# A Helical Minibinder at the Surface of YbeY

A proline stood at the start of a helix in our target, the endoribonuclease YbeY, offering its small nonpolar ring to the binder. Farther across the site lay a tryptophan, along with leucines, glutamines and acidic residues. The starting design, a minibinder of 71 residues, faced this surface with its first and third helices.

The target sequence: MQVDVHIQWDLEDRAIPSSLVENVLKQAHQITAVTWQSWFQHWFEHLQPSISPIQTYELSLLLTDDAAIQNLNATYRHLDRPTDVLAFATLDLTEQPTDLWSEMPVELGDIIISVETAAQQAQEQQHPLPQELAWLATHGLLHLLGWDHPTPERLQDMLAQQQLLINLTNVSAATS

The starting binder: MPQLKHGMMKRTLKLAADSFREWAEEEGSPAMLALVERIEAVDPDDYDGDELQDEVNEFFREAAEIDRAAR

Computed backbone of the complex, before any changes:
């Protein structure tokens, strides 16, 4: 099982940063690309998705701000719900390059997280920002893999799976 | 990490309330809306992680009964 995570921080290039935003950016950058890659690798080793015949996947993680994620949400989701994470799954597309999957990684799509919203939620729930980011990333990942929650039972199953993945995150962080 | 379970259950409780409210409004379910109000009245800091998990599990059981009764 192999996953390659393309990580992008779209935070540093804002025209008018506040000191609060700068502090959140510093905390988010403490989770390095190597750490994210290690977390996703452990999550895939647990999940064992069967979409790829060669058990090889890739995805993108974008860490951004509220303004950027709200623009994306307004474009692709016509709902008034708060936006902390978006997942754009290639599996939801009508046409997929399945003939390449026997030789190339399966591209799962994009997970997009607002670090500003994640920081506010971490503070409100009195837990560390890395824990909140891991929660949002696992929620996005399960959506990329085709999970949804149209009923209370399905939602409970999805949330239970997120808990198992998050537990793996803390073990890996403690040993690295 | 004891604080990890508690934090996870707080996050779960929040998402449950938001999801159940959305379903209640789409389906016009007064029973589900009443459950949401009970969930939102919970102060997670009054519970440890195991106690909060028990509350969350009970809320999901009730929501499943309401959802099945409506279908």
């Amino acid at each position: 099982m192999q996953v390659d995570v393309h990580i992008q921080w779209d935070l540093e290039d804002r025209a008018i940063p506040s000191s609060l935003v700068e502090n959140v950016l510093k905390q988010a950058h403490q989770i390095t690309a190597v750490t994210w890659q290690s977390w996703f690798q452990h999550w895939f080793e647990h999940l064992q998705p069967s979409i790829s015949p060669i058990q090889t996947y890739e995805l993108s993680l974008l860490l951004t701000d509220d303004a950027a994620i709200q623009n994306l949400n307004a474009t692709y989701r016509h709902l008034d719900r708060p936006t902390d994470v978006l997942a754009f799954a290639t599996l939801d597309l009508t046409e997929q390059p399945t003939d390449l999957w026997s030789e190339m990684p399966v591209e799962l799509g994009d997970i997009i997280i607002s670090v500003e919203t994640a920081a506010q939620q971490a503070q409100e729930q009195q837990h560390p920002l890395p824990q909140e980011l891991a929660w949002l990333a696992t929620h996005g990942l399960l959506h990329l893999l085709g999970w949804d929650h149209p009923t209370p039972e399905r939602l409970q199953d999805m949330l239970a799976q997120q808990q198992l993945l998050i537990n793996l995150t803390n073990v890996s962080a403690a040993t690295s | 990490m004891p604080q990890l379970k508690h934090g996870m259950m707080k996050r779960t409780l929040k998402l449950a309330a938001d999801s159940f409210r959305e379903w209640a409004e789409e389906e016009g379910s007064p029973a589900m809306l009443a459950l949401v109000e009970r969930i939102e009245a919970v102060d997670p800091d009054d519970y440890d992680g195991d106690e909060l998990q028990d509350e969350v599990n009970e809320f999901f059981r009730e929501a499943a009964e309401i959802d099945r009764a409506a279908r």

All structures and effects here were computed rather than measured, with each outcome drawn from a comparison of predicted interfaces. A script chose the replacements, and each mutant was made from, and compared with, the best design up to that point, which I will call the parent.

## Around the target's Pro152

We began in the binder's first helix with p.Phe20Tyr, which on this prediction would make binding far weaker. The parent's phenylalanine rested against the target's Pro152, whereas the mutant could not be placed on the target with confidence. Tyrosine adds only a hydroxyl, so this spot may have lacked the room, or the hydrogen-bonding partner, that the group needed.

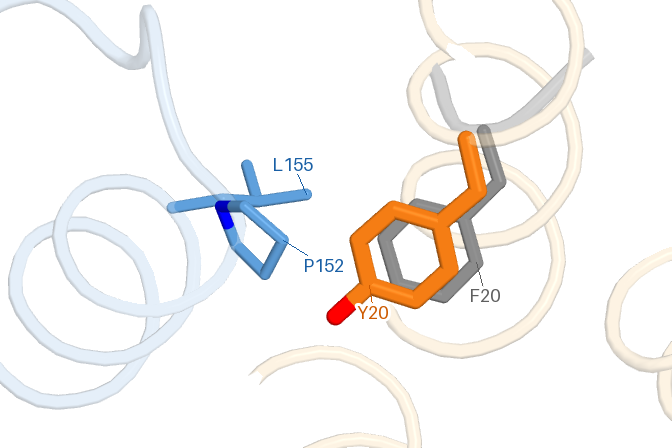
The p.Phe20Tyr replacement, with the old side chain in gray, the new one in orange, and the target's Pro152 and Leu155 in blue. Dashes in these pictures mark polar contacts in a single prediction; the description keeps to bonds found in a majority of the models.

One would expect the p.Ala63Gln mutant, altered in the third helix, to bind far more weakly than its parent. The alanine's methyl group had also touched the target's Pro152, and with glutamine no reliable complex emerged. A long polar side chain probably did not fit where the two proteins came so close.

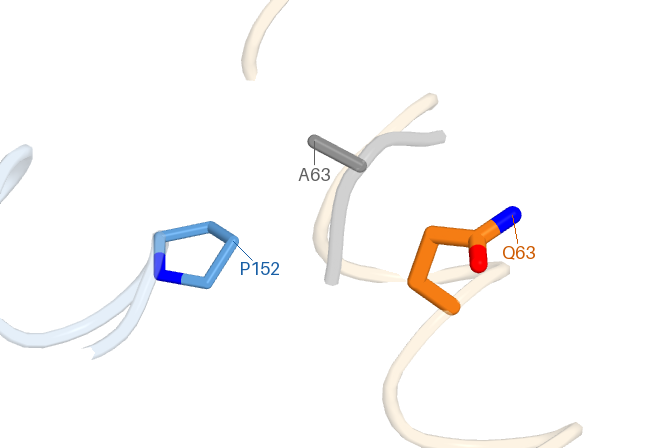
The p.Ala63Gln mutant laid onto the parent's pose, beside the target's Pro152.

## The acidic patch and a binder loop

For p.Arg11Val, in the first helix, the prediction was that binding held. The arginine had formed salt bridges with the target's Asp84 and Glu132 while lying against Gln125 and Trp135. Valine kept that packing and gave up the bridges. Meanwhile, the binder's Thr12 gained a hydrogen bond to the target's Gln163, and the binder's Leu15 left the target's Leu159. The bridges may have been worth little overall, since charged groups must shed water to pair.

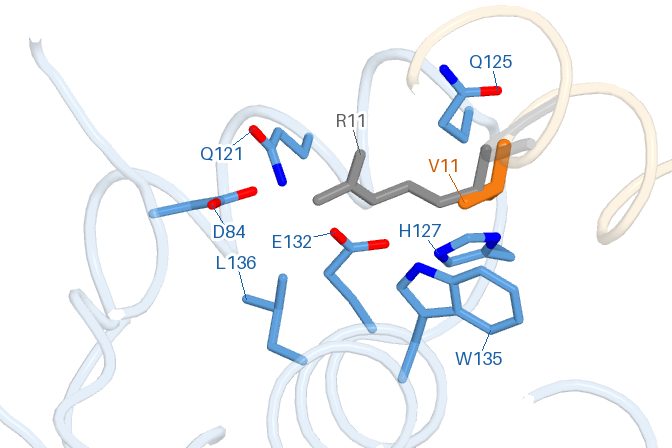
The p.Arg11Val replacement among target residues including Asp84, Gln125, Glu132 and Trp135.

The modelled interaction of the p.Asp45Thr mutant kept roughly the parent's strength. This aspartate, in a binder loop, had only grazed the target's Gln126, and threonine made no lasting contact. The binder's Lys10 picked up a hydrogen bond to that same glutamine, without evident benefit.

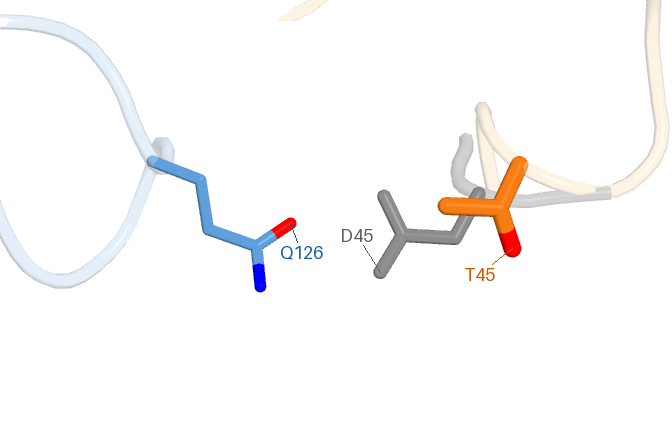
The p.Asp45Thr replacement near the target's Gln126.

Back in the first helix, p.Arg11Phe was predicted to make binding far weaker. The new ring lay against the target's Trp135 and Leu136, the salt bridges were gone, and the binder's Leu15 lost its contact with that tryptophan. Valine had shed the same bridges harmlessly, so the likelier problem was a bulky, rigid ring disturbing the packing around it.

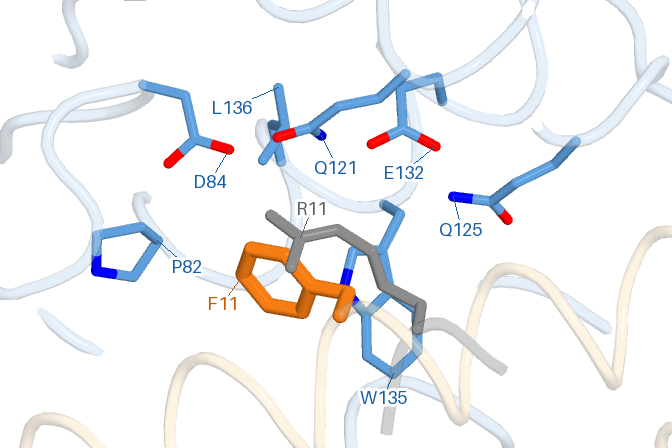
The p.Arg11Phe replacement with the target's Asp84, Glu132, Trp135 and Leu136.

## The middle of the third helix

With p.Phe60Arg, one would expect much weaker binding than the parent's. The phenylalanine had covered the target's Pro152, Leu155, Gln156 and Leu159, a largely nonpolar stretch of helix. The arginine mutant found no dependable binding position, plausibly because a charged group is costly to bury against such a surface.

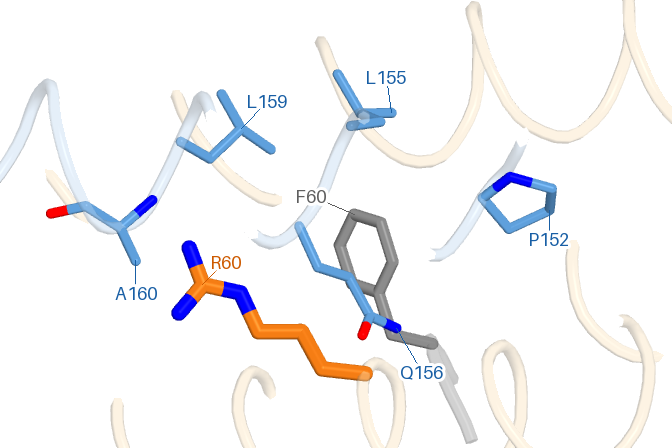
The p.Phe60Arg replacement facing the target's Pro152, Leu155, Gln156 and Leu159.

## The two ends of the first helix

Next came p.Leu4Trp, and computed binding stayed about level. Leucine had touched the target's Gln131 and Ile166, while the larger tryptophan lay against His127 and Pro128 instead. The binder's Lys10 moved its hydrogen bond from the target's backbone at Gln125 to that at Glu124, and the binder's Asn57 lost its bond to the target's Gln156. This end of the helix apparently allowed more than one arrangement.

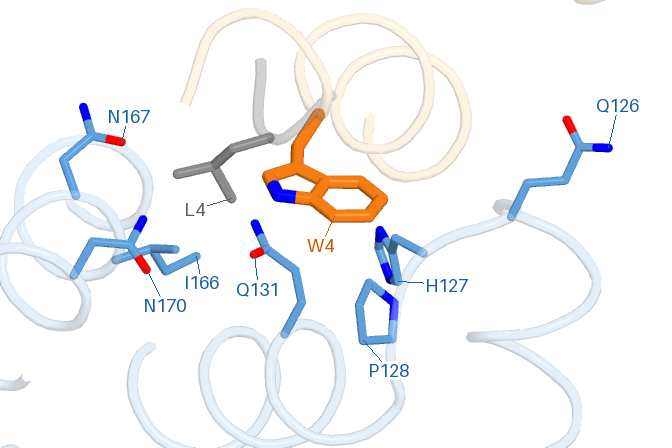
The p.Leu4Trp replacement with the target's His127, Pro128, Gln131 and Ile166.

The p.Gly7His mutant's predicted interaction was about as strong as the parent's. Glycine had only brushed the target's Gln125, His127 and Gln131. The new side chain reached the target's His127 and hydrogen-bonded to its Gln131, but the binder's Arg11 stopped packing against the target's Gln125. The gains and the loss may have cancelled.

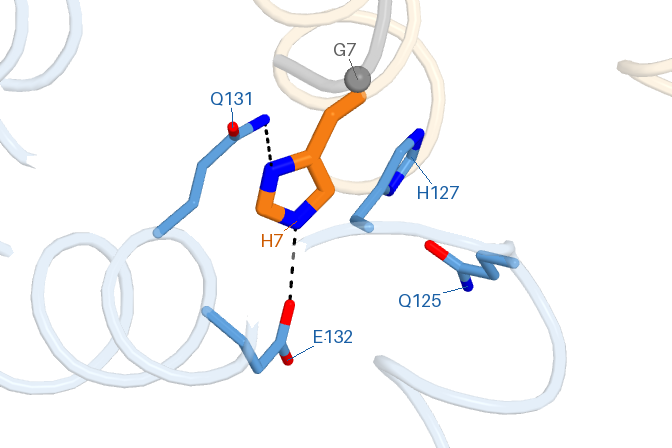
The p.Gly7His replacement beside the target's Gln125, His127 and Gln131.

At the helix's other end, p.Glu22Gln would, by this prediction, leave binding essentially unchanged. Neither side chain held a steady contact with the target, which probably explained why removing the charge mattered so little. The binder's Arg11 again came away from the target's Gln125, at no apparent cost.

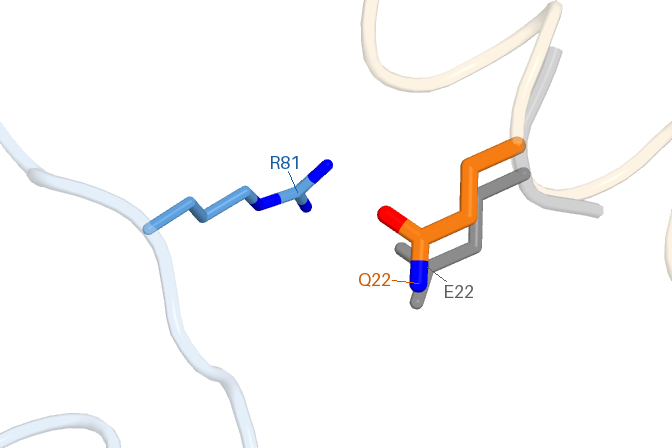
The p.Glu22Gln replacement and the target's Arg81.

## The target's surface from His149 to Gln156

One would expect p.Asp67Val, in the third helix, to bind more weakly than the parent. The aspartate had touched the target's Pro152 while sitting near the like charge of Glu153. Valine removed that possible repulsion and kept the proline contact. However, the binder's Trp23 lost the target's Pro150 and Thr151, and the binder's Lys10 lost its bond to the target's Gln125 backbone. Those losses may have outweighed any electrostatic relief.

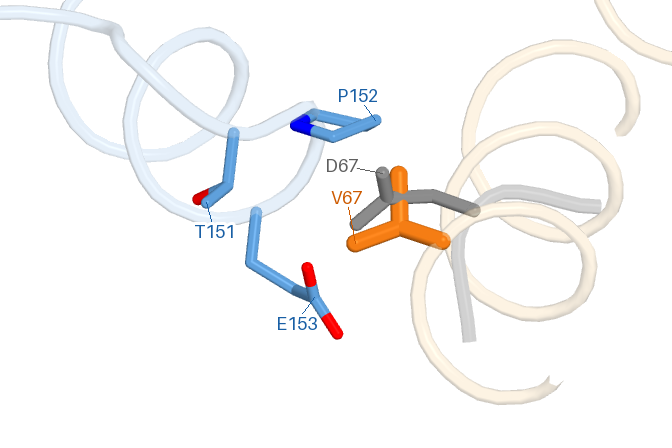
The p.Asp67Val replacement beside the target's Thr151, Pro152 and Glu153.

For p.Ser19Gln, in the first helix, predicted binding improved. Serine had scarcely reached the target's Leu155, whereas glutamine lay against it and hydrogen-bonded to the target's His149. Its extra length seemed to close a gap and deliver an amide to a polar partner. Elsewhere, the binder's Arg11 gained packing on the target's Glu132 and the binder's Thr12 bonded to the target's Gln163, although the binder's Leu4 left the target's Gln131. This mutant became the parent.

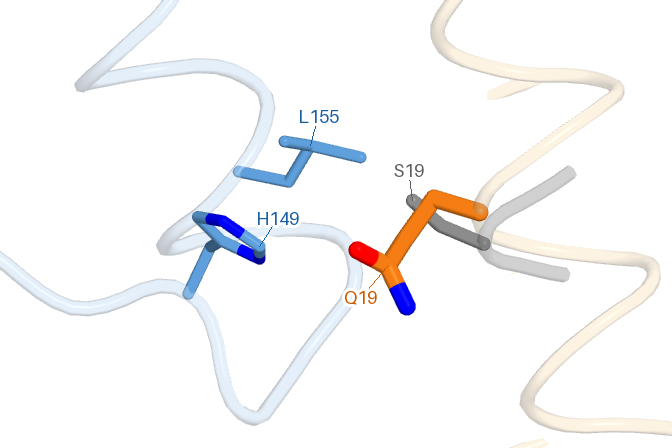
The p.Ser19Gln replacement with the target's His149 and Leu155.

Against that new parent, the modelled interaction of p.Phe60Thr lost a great deal of strength. Phenylalanine had spanned the target's Pro152, Leu155 and Gln156, and threonine reached only the glutamine. Other contacts were reshuffled: the binder's Phe20 met the target's Leu155, for example, while the binder's Thr12 and Glu22 lost their links to the target's Gln163 and Arg81. A small polar side chain presumably left too much of the patch uncovered.

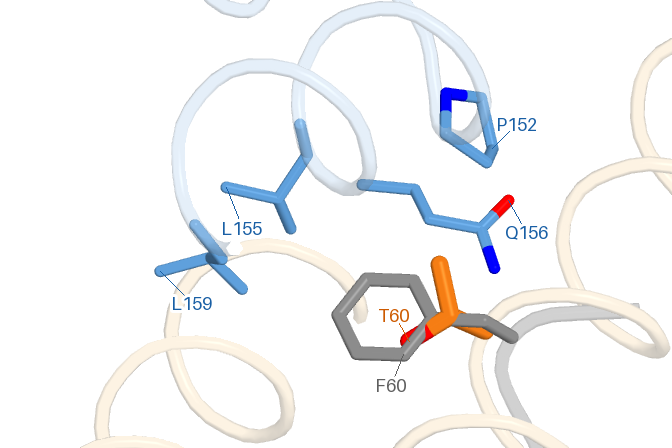
The p.Phe60Thr replacement opposite the target's Pro152, Leu155, Gln156 and Leu159.

According to the prediction, p.Trp23Val would weaken binding. From the first helix, the tryptophan's broad ring system had covered the target's Pro150, Thr151, Pro152 and Leu155. Valine, seemingly too short, kept no stable contact. The binder's Gln19 gained a bond to the backbone of the target's His149 and the binder's Leu4 regained the target's Gln131, but binder residues Arg11, Thr12 and Leu15 all lost contacts.

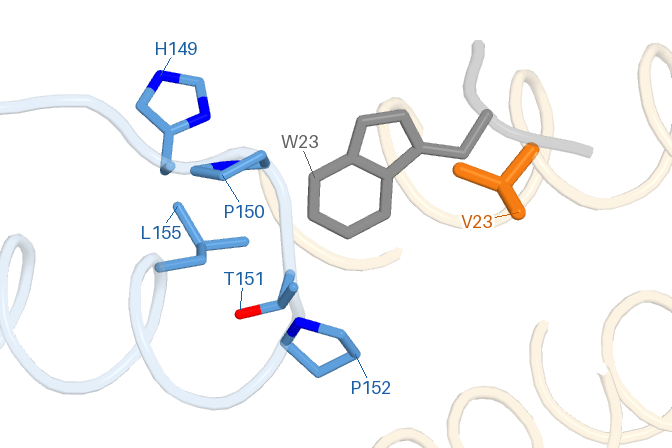
The p.Trp23Val replacement with the target's Pro150, Thr151, Pro152 and Leu155.

The p.Phe60Ala mutant would be expected to bind far more weakly than its parent. Without the ring that had lain across the target's Pro152, Leu155 and Gln156, no trustworthy complex was obtained. Charged, polar and small nonpolar substitutes had now all fared badly here, suggesting that the position needed bulk and hydrophobicity together.

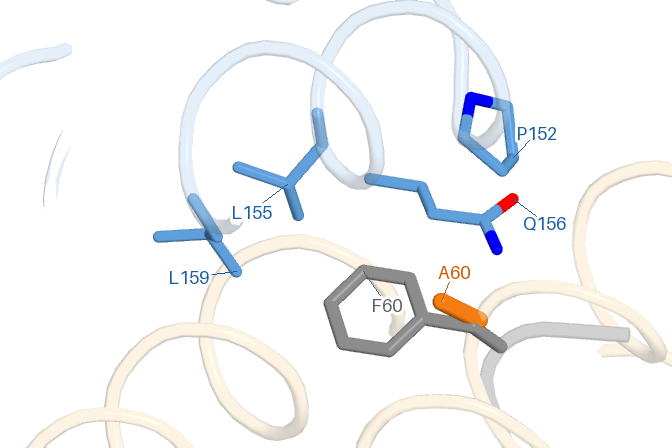
The p.Phe60Ala replacement beside the target's Pro152, Leu155, Gln156 and Leu159.

## Along the target's Gln131, Trp135 and Leu159

We then came to p.Gly7Asp, for which computed binding improved. Glycine made no steady contact in this parent. Aspartate both touched and hydrogen-bonded to the target's Gln131, and the binder's Leu4 returned to that glutamine. Histidine had also bonded to it, in the earlier parent and without benefit, so the bond alone was an incomplete explanation. Aspartate's smaller size or negative charge may have mattered. This mutant became the parent, carrying p.Ser19Gln with it.

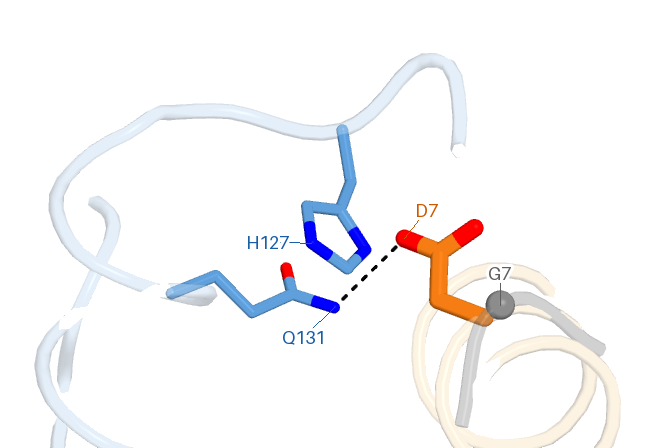
The p.Gly7Asp replacement with the target's His127 and Gln131.

The predicted interaction of p.Thr12Asn, also in the first helix, retained about the parent's strength. Asparagine still rested on the target's Leu159 but lacked threonine's hydrogen bond to the target's Gln163. The binder's Met9 and Leu15 also lost touch with the target's Gln163 and Leu155, respectively. These contacts appeared dispensable here, and the parent stayed as it was.

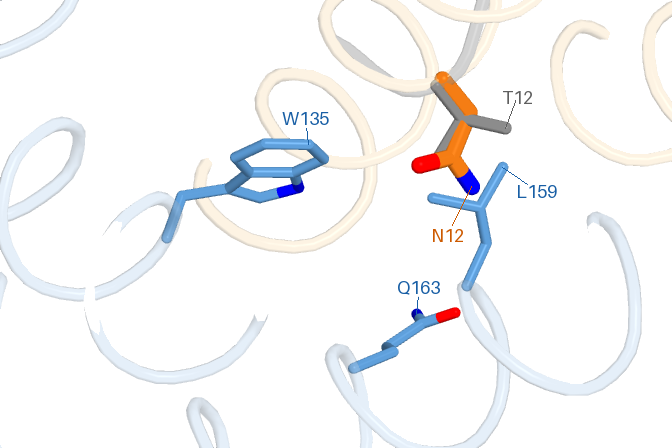
The p.Thr12Asn replacement near the target's Trp135, Leu159 and Gln163.

One turn along the helix, p.Leu15Asp would, on this prediction, make binding stronger. Leucine had nestled among the target's Trp135, Leu155 and Leu159. Aspartate kept the Leu159 contact and formed a hydrogen bond to the tryptophan. Placing a charge among nonpolar groups is usually costly, but tryptophan's ring NH is a donor, and pairing it with a carboxylate may have repaid the lost packing. This replacement was kept.

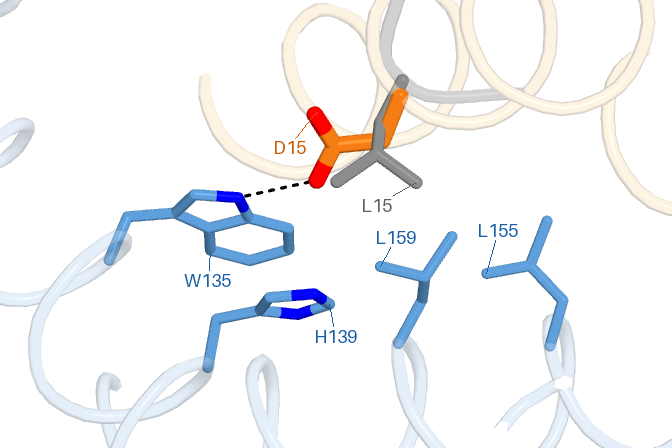
The p.Leu15Asp replacement among the target's Trp135, His139, Leu155 and Leu159.

## The whole interface

The best design overall combined p.Gly7Asp, p.Leu15Asp and p.Ser19Gln. Its interface was modelled with confidence, and it was predicted to bind far better than the starting design.

Its sequence: MPQLKHDMMKRTLKDAADQFREWAEEEGSPAMLALVERIEAVDPDDYDGDELQDEVNEFFREAAEIDRAAR

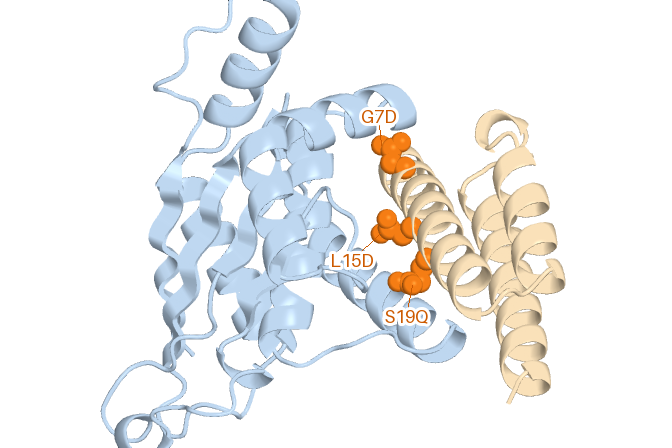
The final complex, with the target in pale blue, the binder in pale orange, and side chains that differ from the start as orange spheres.

So what did this target want from a binder? The predictions favored aromatic cover around the target's Pro152 and Leu155, supplied by the binder's Phe20, Trp23 and Phe60, with the small Ala63 alongside. They argued against shrinking the binder's Trp23 or Phe60, putting a charge at position 60, adding a hydroxyl to Phe20, or lengthening Ala63 to glutamine. They also preferred the binder's Asp67 to valine, despite the like charge nearby.

Along the first helix, the predictions favored polar side chains that reached a partner: Asp7 for the target's Gln131, Asp15 for its Trp135, and Gln19 for its His149. Binder position 11 accepted arginine or valine, but phenylalanine was a choice to avoid, while positions 4, 12, 22 and 45 each tolerated the one replacement tried. The preferred binder kept its rings around the target's proline and placed hydrogen-bonding side chains along the helix leading to it.